# Shaping a nanobody against MAGI-2

A histidine looks out from a helix on our target, across a site lined with hydrophobic side chains and bordered by charged ones. The target is a domain of Membrane Associated Guanylate Kinase Inverted-2 (MAGI-2), and our binder is a nanobody. Every structure and binding effect here is predicted, and nothing is measured.

Target sequence: GSSGSSGYKELDVHLRRMESGFGFRILGGDEPGQPILIGAVIAMGSADRDGRLHPGDELVYVDGIPVAGKTHRYVIDLMHHAARNGQVNLTVRRKVLSGPSSG

Starting nanobody: QVQLVESGGGLVQPGGSLRLSCAASGFTFSYYDMGWYRQAPGKQRELVAKFISERFTDYADSVKGRFTISGDNAKNTVYLQMNSLKPEDTAVYYCNAKRWDSDGGVKPEEYWGQGTQVTVSS

Co-folded model of the target and the binder:
Amino acid sequence: GSSGSSGYKELDVHLRRMESGFGFRILGGDEPGQPILIGAVIAMGSADRDGRLHPGDELVYVDGIPVAGKTHRYVIDLMHHAARNGQVNLTVRRKVLSGPSSG
Amino acid sequence: QVQLVESGGGLVQPGGSLRLSCAASGFTFSYYDMGWYRQAPGKQRELVAKFISERFTDYADSVKGRFTISGDNAKNTVYLQMNSLKPEDTAVYYCNAKRWDSDGGVKPEEYWGQGTQVTVSS
Repeated sequence: GSSGSSGYKELDVHLRRMESGFGFRILGGDEPGQPILIGAVIAMGSADRDGRLHPGDELVYVDGIPVAGKTHRYVIDLMHHAARNGQVNLTVRRKVLSGPSSG
Repeated sequence: QVQLVESGGGLVQPGGSLRLSCAASGFTFSYYDMGWYRQAPGKQRELVAKFISERFTDYADSVKGRFTISGDNAKNTVYLQMNSLKPEDTAVYYCNAKRWDSDGGVKPEEYWGQGTQVTVSS
């Protein structure tokens, strides 16, 4: 991972679409600049079965396309494209809780 | 059954303070985009404060520095601390929760409380 104060890590999560969809909910992104977060991981859905995605993760790429600073509508459009392909590659950023960080 | 119940409204003099509470039941509030909205007579409902999963808060310009939104995960409750109240803050205040399905439409899963009246008058 990158060297960083207070520590964030990026994770790539590949999900295959099930009849119930990709199995997670999105928060935020009402206006540009608001973060887009994973709000919930639905029990027994694709994201839950994969196990890597956590509530609170910040969504930063969808299929390699940057979404930081974009709206939820922009993200939903990308997810609709991924749904037609039956799969999606997500990149999320997660805060690593380590000991006290400077600042 | 999902429910949002607001409390803490009332009559207060200008310069006074109130704390509104929004207790969520039937779901975990930290999994939703939570917000406080208000509607004064003859006006459109407007966003007052937004609380997204402890990671992001934002405020309408008219309340910045006076209002603080916060959450208590153990009580599944979101609060709005309102200080330095002004007559123009008079409105019905509503709690809102929303989230989007990752491959659903643009319409959110959205819930509203019944509202609580805040009246600021001398």

Numbering runs sequentially along each chain, without an antibody scheme. At each step a script edits the current lead, and the edits carry forward only if the variant ranks higher.

## Step 1: K50R, I52L, W100Y, D103W

We begin with binder Lys50 and Asp103, which form salt bridges with target Asp30 and Arg17. Ile52 rests on target Leu27, Gly28 and Leu37, and Trp100 on target Ile26, Leu27, His72 and Ile76.

The variant ranks far lower, with no reliable pose. Shrinking the tryptophan and removing an acid may both hurt.

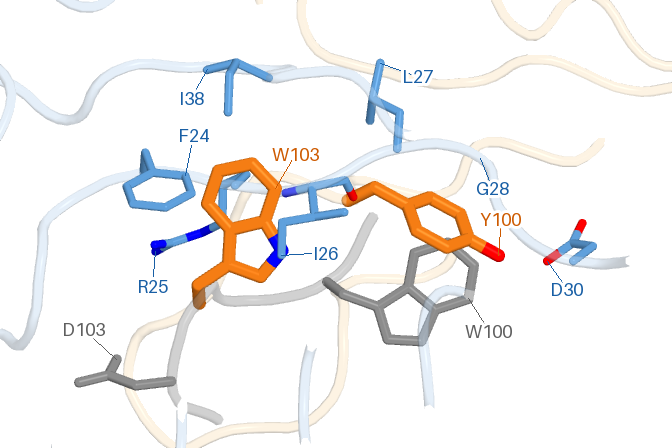
W100Y and D103W on the earlier pose, with old side chains gray, new ones orange, and target residues including Ile26 and Leu27 blue. Only one of the repeated predictions is pictured each time, with dashes for its possible hydrogen bonds; a bond that most other predictions lack is treated as absent in the text.

## Step 2: F56W, R99Y

Phe56, in the binder's CDR2 loop, lies against target Gln34 and Pro35. Arg99, in CDR3, presses against another positive charge, target Arg25.

This pair ranks higher and becomes the current lead. Trp56 keeps the same partners, while Tyr99 both packs against Arg25 and hydrogen-bonds to it. A few packing contacts disappear elsewhere. Relief of charge repulsion is a plausible reason for the gain, though the larger ring at 56 may contribute.

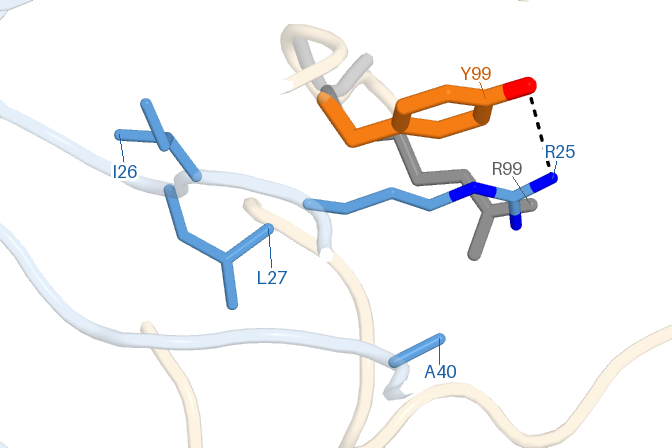
R99Y beside target Arg25, Ile26 and Leu27.

## Step 3: I52N, Y99E

Now take Ile52, on the target's Leu27 and Leu37 patch, and the new Tyr99, on target Arg25.

The result ranks far lower and cannot be placed confidently. An acid near arginine sounds attractive, but losing the ring or making position 52 polar may cost more.

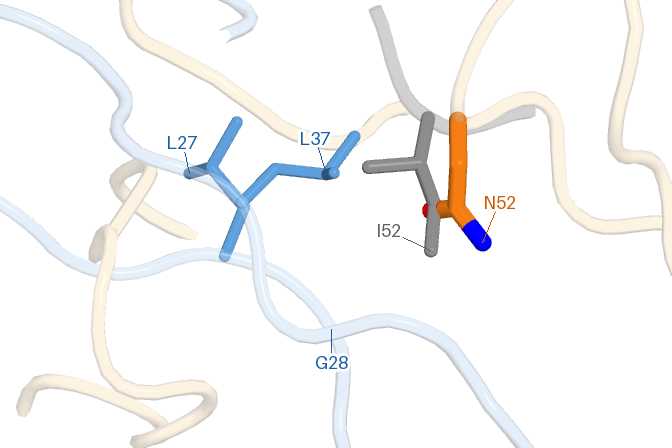
I52N on the earlier pose, near target Leu27, Gly28 and Leu37.

## Step 4: Y31R, Y32I, S53Y, Y99A

In CDR1, Tyr31 covers target Ala40 and Pro55. Tyr32 and Ser53 only graze the target, while Tyr99 engages its Arg25.

Together these edits rank far lower. No dependable pose emerges, although alanine clearly cannot supply Tyr99's side-chain hydrogen bond.

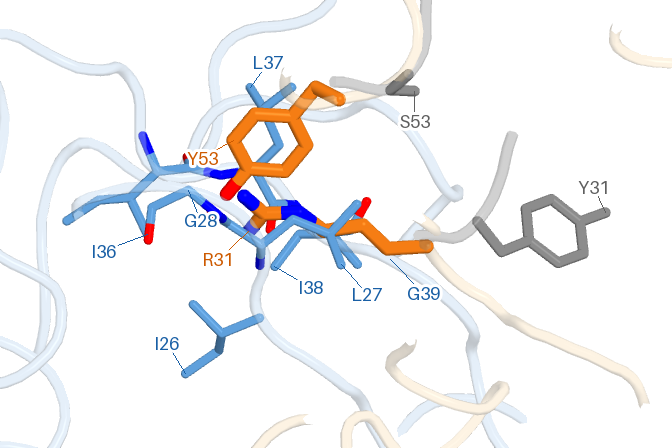
Y31R and S53Y on the earlier pose, near target Leu37 and Gly39.

## Step 5: K98Y, D103A

Both old residues make salt bridges, Lys98 with target Asp30 and Asp103 with target Arg17.

Replacing them ranks far lower and leaves the pose uncertain. Lost charge pairing may matter, as may the bulk of tyrosine.

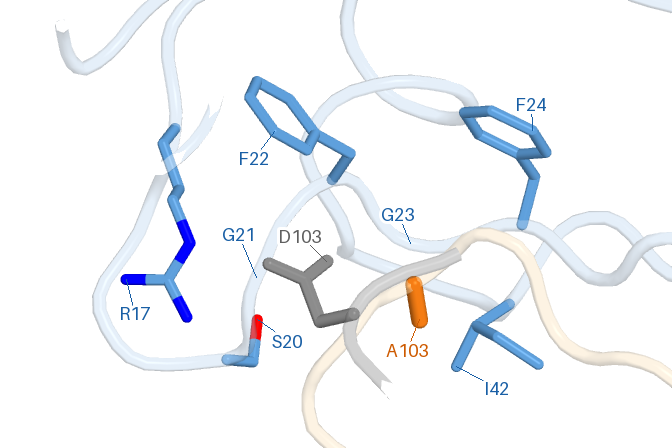
D103A on the earlier pose, near target Arg17 and Phe22.

## Step 6: Y31L, D33E, D101L, D103E

Tyr31 sits on target Ala40 and Pro55, and Asp33 bonds to the backbone of target Gly28. Asp101 brushes target Phe24 and Arg25, while Asp103 meets target Arg17, Gly21 and Phe22.

The variant ranks higher, so the current lead takes all four edits. Glu103 keeps the salt bridge, adds packing on Arg17 and Phe22, and bonds through its backbone to target His80. Leu31 retains Pro55, Glu33 retains Gly28, and Leu101 makes little contact. Glutamate's extra reach at 103 may help, but no edit is isolated. Notice that the design improves even as Lys98 loses its salt bridge.

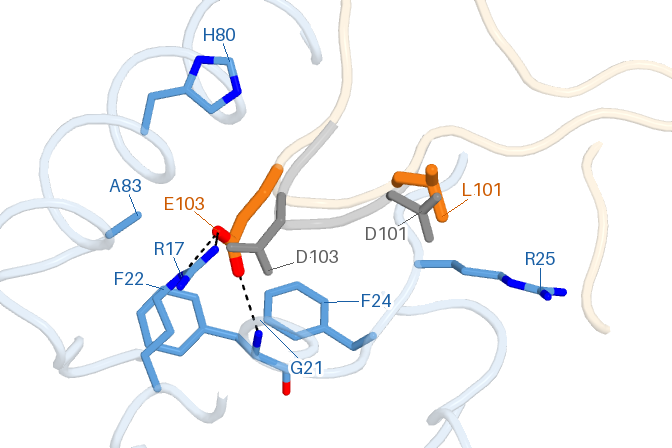
D103E and D101L with target Arg17, Phe22, Arg25 and His80.

## Step 7: L31E, D58E, Y99R, L101F

Leu31 touches target Pro55 and Tyr99 holds target Arg25, while the binder's Asp58 and Leu101 make only glancing contact.

This set ranks far lower, without a trustworthy pose. Arginine at 99 probably brings the repulsion back.

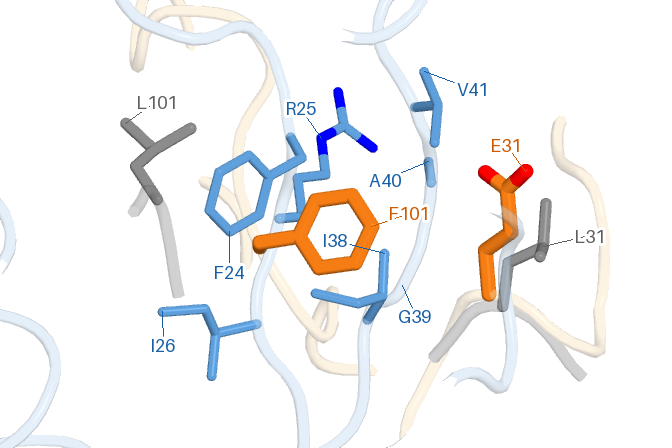
L101F and L31E on the earlier pose, near target Phe24, Arg25 and Ala40.

## Step 8: I52F, E103Q

Ile52 lies on target Leu27 and Leu37, and Glu103 pairs with target Arg17.

We get a design that ranks far lower, its placement unresolved. Glutamine keeps the length but drops the charge, and phenylalanine may crowd the leucines.

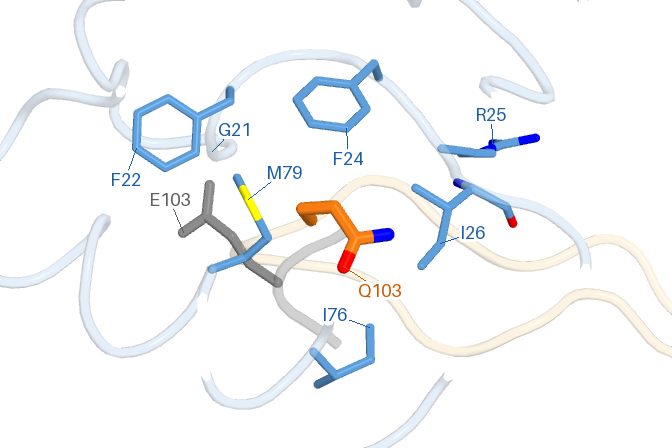
E103Q with target Gly21, Phe22 and Phe24.

## Step 9: L31I, Y99R, W100Y, E103D

Here Leu31 meets target Pro55. Along CDR3, Tyr99, Trp100 and Glu103 engage target Arg25, His72 and Arg17, respectively.

The combination ranks far lower, and its contacts cannot be read reliably. Three edits look conservative, but a smaller ring at 100 could compound a charge clash at 99.

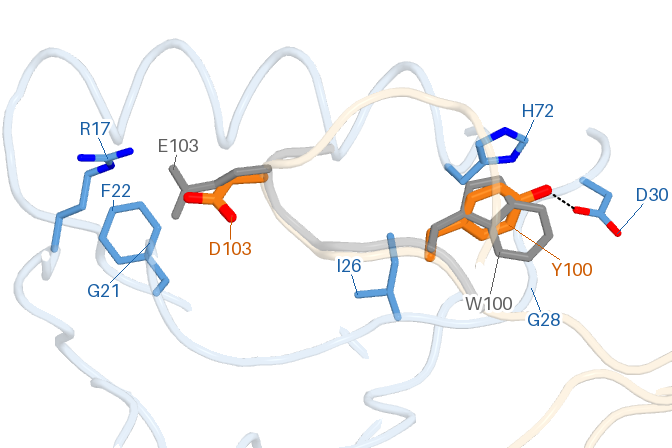
W100Y and E103D with target Arg17, Ile26 and His72.

## Step 10: L31I, Y99A, S102N, E103M

Consider Ser102, which bonds to the backbone of target Phe24 and nestles against Phe24, Ile26 and Met79. Leu31, Tyr99 and Glu103 contact target Pro55, Arg25 and Arg17.

The variant ranks far lower, with no settled pose. Removing side-chain partners from both target arginines is a likely cost.

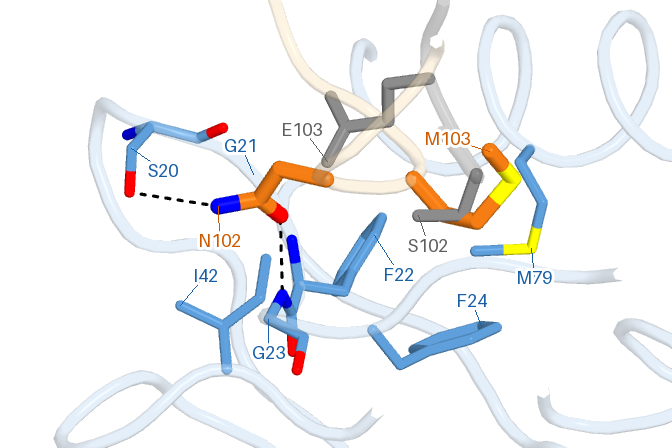
E103M and S102N with target Phe22, Phe24 and Met79.

## Step 11: Y32I, Y99H, S102T, G104L

Tyr32 and Tyr99 both hydrogen-bond to target Arg25. Ser102 bonds to target Phe24, and the Gly104 backbone to target His80.

This design ranks far lower, but we can inspect its contacts. Thr102 preserves serine's interactions. Both bonds to Arg25 vanish, although His99 still packs there. Leu104 loses the His80 bond, and Glu103 loses its salt bridge. These polar losses plausibly explain the drop.

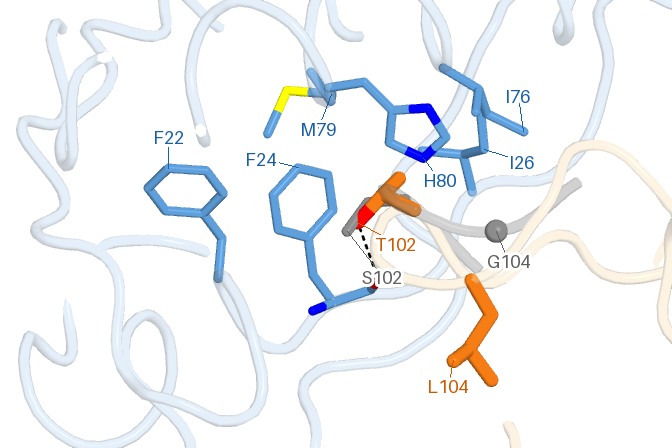
S102T and G104L with target Phe24, Met79 and His80.

## Step 12: R55E, K98R, L101M, S102L

Arg55 touches target Leu37 and bonds to the backbone of target Gly56. Lys98 and Leu101 scarcely make contact, whereas Ser102 grips target Phe24.

The edits rank far lower, despite a new salt bridge from Glu55 to target Lys95. Leu102 still packs and gains a backbone bond to target His80, but the Phe24 hydrogen bonds are gone, as are Arg55's contacts. The new interactions apparently do not replace the old.

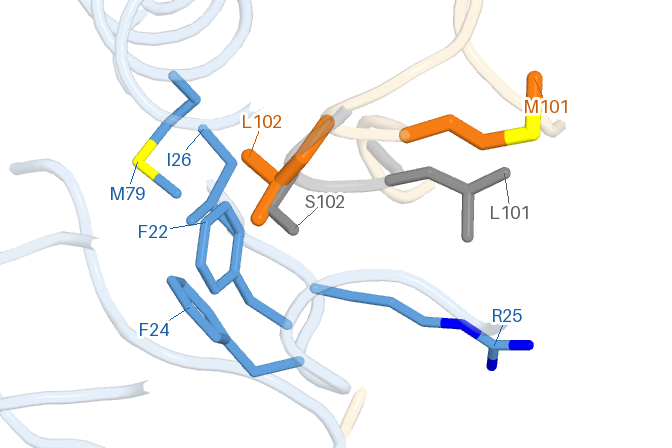
S102L and L101M with target Phe24, Ile26 and Met79.

## Step 13: W56N, S102W

Trp56 covers target Gln34 and Pro35, and Ser102 sits among target Phe24, Ile26 and Met79.

The pair ranks far lower and yields no convincing pose. Tryptophan may be too large at 102, and asparagine may cover too little at 56.

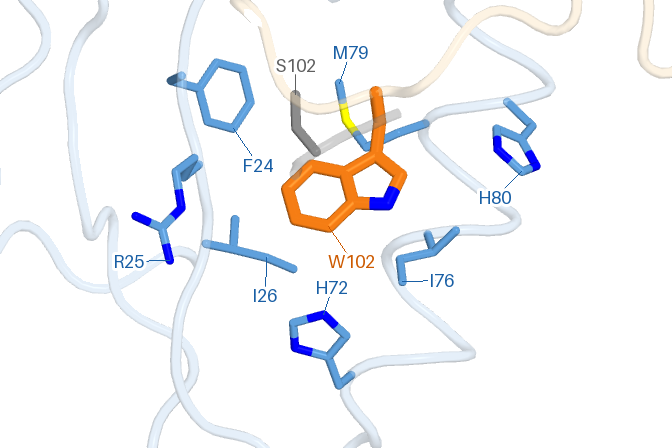
S102W with target Phe24, Ile26, Ile76 and Met79.

## Step 14: S30V, Y32R, E33Q, W56D

Binder Ser30 has no steady partner. Tyr32 and Glu33 bond to target Arg25 and Gly28, and Trp56 rests on target Gln34 and Pro35.

With these edits the design ranks far lower, its geometry uncertain. A positive charge near Arg25 and the missing ring at 56 are both suspects.

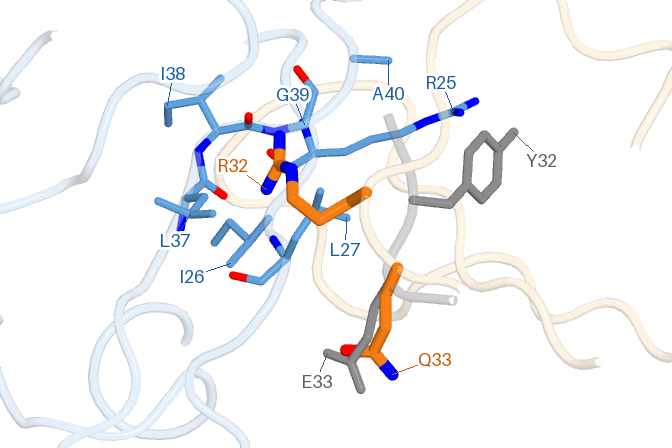
Y32R and E33Q on the earlier pose, near target Arg25 and Leu27.

## Step 15: K50P, V106L

Lys50 pairs with target Asp30, while Val106 leans on target Arg73.

The result ranks far lower, and no pose is dependable. Proline removes the charge and may distort the binder's strand, though the leucine could also contribute.

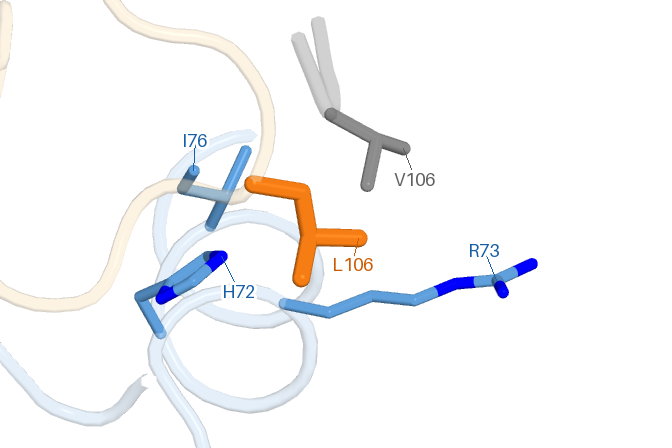
V106L on the earlier pose, near target His72, Arg73 and Ile76.

## Step 16: Y99K, E103D

We return to Tyr99 and Glu103, the partners of target Arg25 and Arg17.

This variant ranks far lower, with unresolved contacts. Earlier leads carry Asp103, so suspicion falls more on placing lysine beside Arg25.

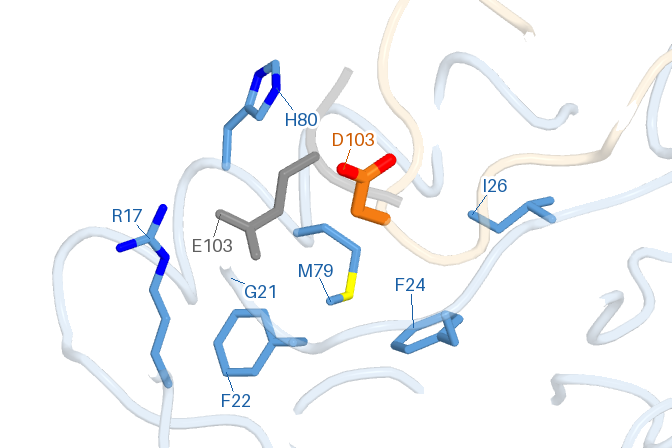
E103D on the earlier pose, near target Arg17, Phe22 and His80.

## Step 17: L31I, I52W, R55K, Y99L

Ile52 and Arg55 share target Leu37, while Leu31 touches target Pro55 and Tyr99 bonds to target Arg25.

The set ranks far lower and cannot be positioned reliably. Tryptophan may overfill position 52, and leucine at 99 has no hydroxyl to offer.

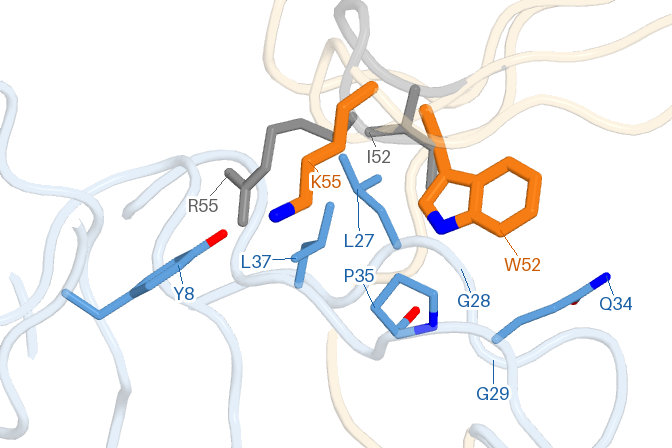
I52W and R55K on the earlier pose, near target Leu27, Pro35 and Leu37.

## What this target wants

The best design is the lead from step 6, carrying Y31L, D33E, F56W, R99Y, D101L and D103E. It ranks far higher than the start, and its interface is predicted with confidence.

Final nanobody: QVQLVESGGGLVQPGGSLRLSCAASGFTFSLYEMGWYRQAPGKQRELVAKFISERWTDYADSVKGRFTISGDNAKNTVYLQMNSLKPEDTAVYYCNAKYWLSEGGVKPEEYWGQGTQVTVSS

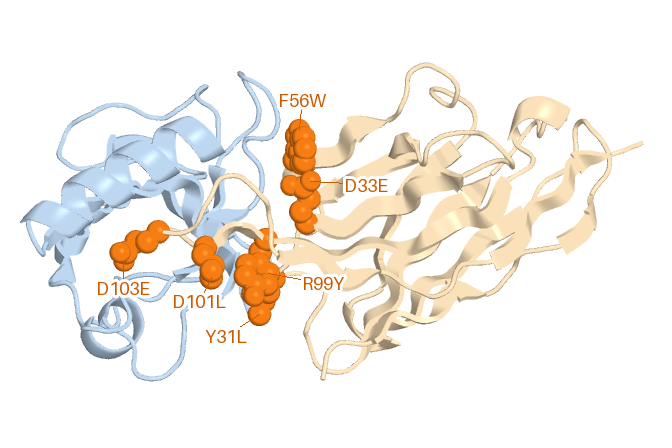
The final complex, with the target pale blue, the binder pale orange, and side chains changed from the start as orange spheres.

The predictions favor a CDR3 that pairs its backbone with the target's strand, through Trp100 to target Ile26 and Ser102 to target Phe24. They favor a large aromatic at 100, reaching target His72 and Ile76, and a small polar residue at 102. The target's arginines take different partners: an acid at 103 for Arg17, and tyrosines at 32 and 99 for Arg25. Gly104 and Val106 meet the target's helix at His80 and Arg73.

In CDR2, the preferred model has Lys50 pairing with target Asp30, a medium-sized hydrophobic residue at 52 on the leucine patch, Arg55 reaching the target's backbone, and an aromatic at 56 over target Pro35.

The predictions disfavor designs that put positive charge beside target Arg25, remove the acid at 103, or add bulk at 52, 102 or 104. Because every step combines edits, each of these preferences remains an inference.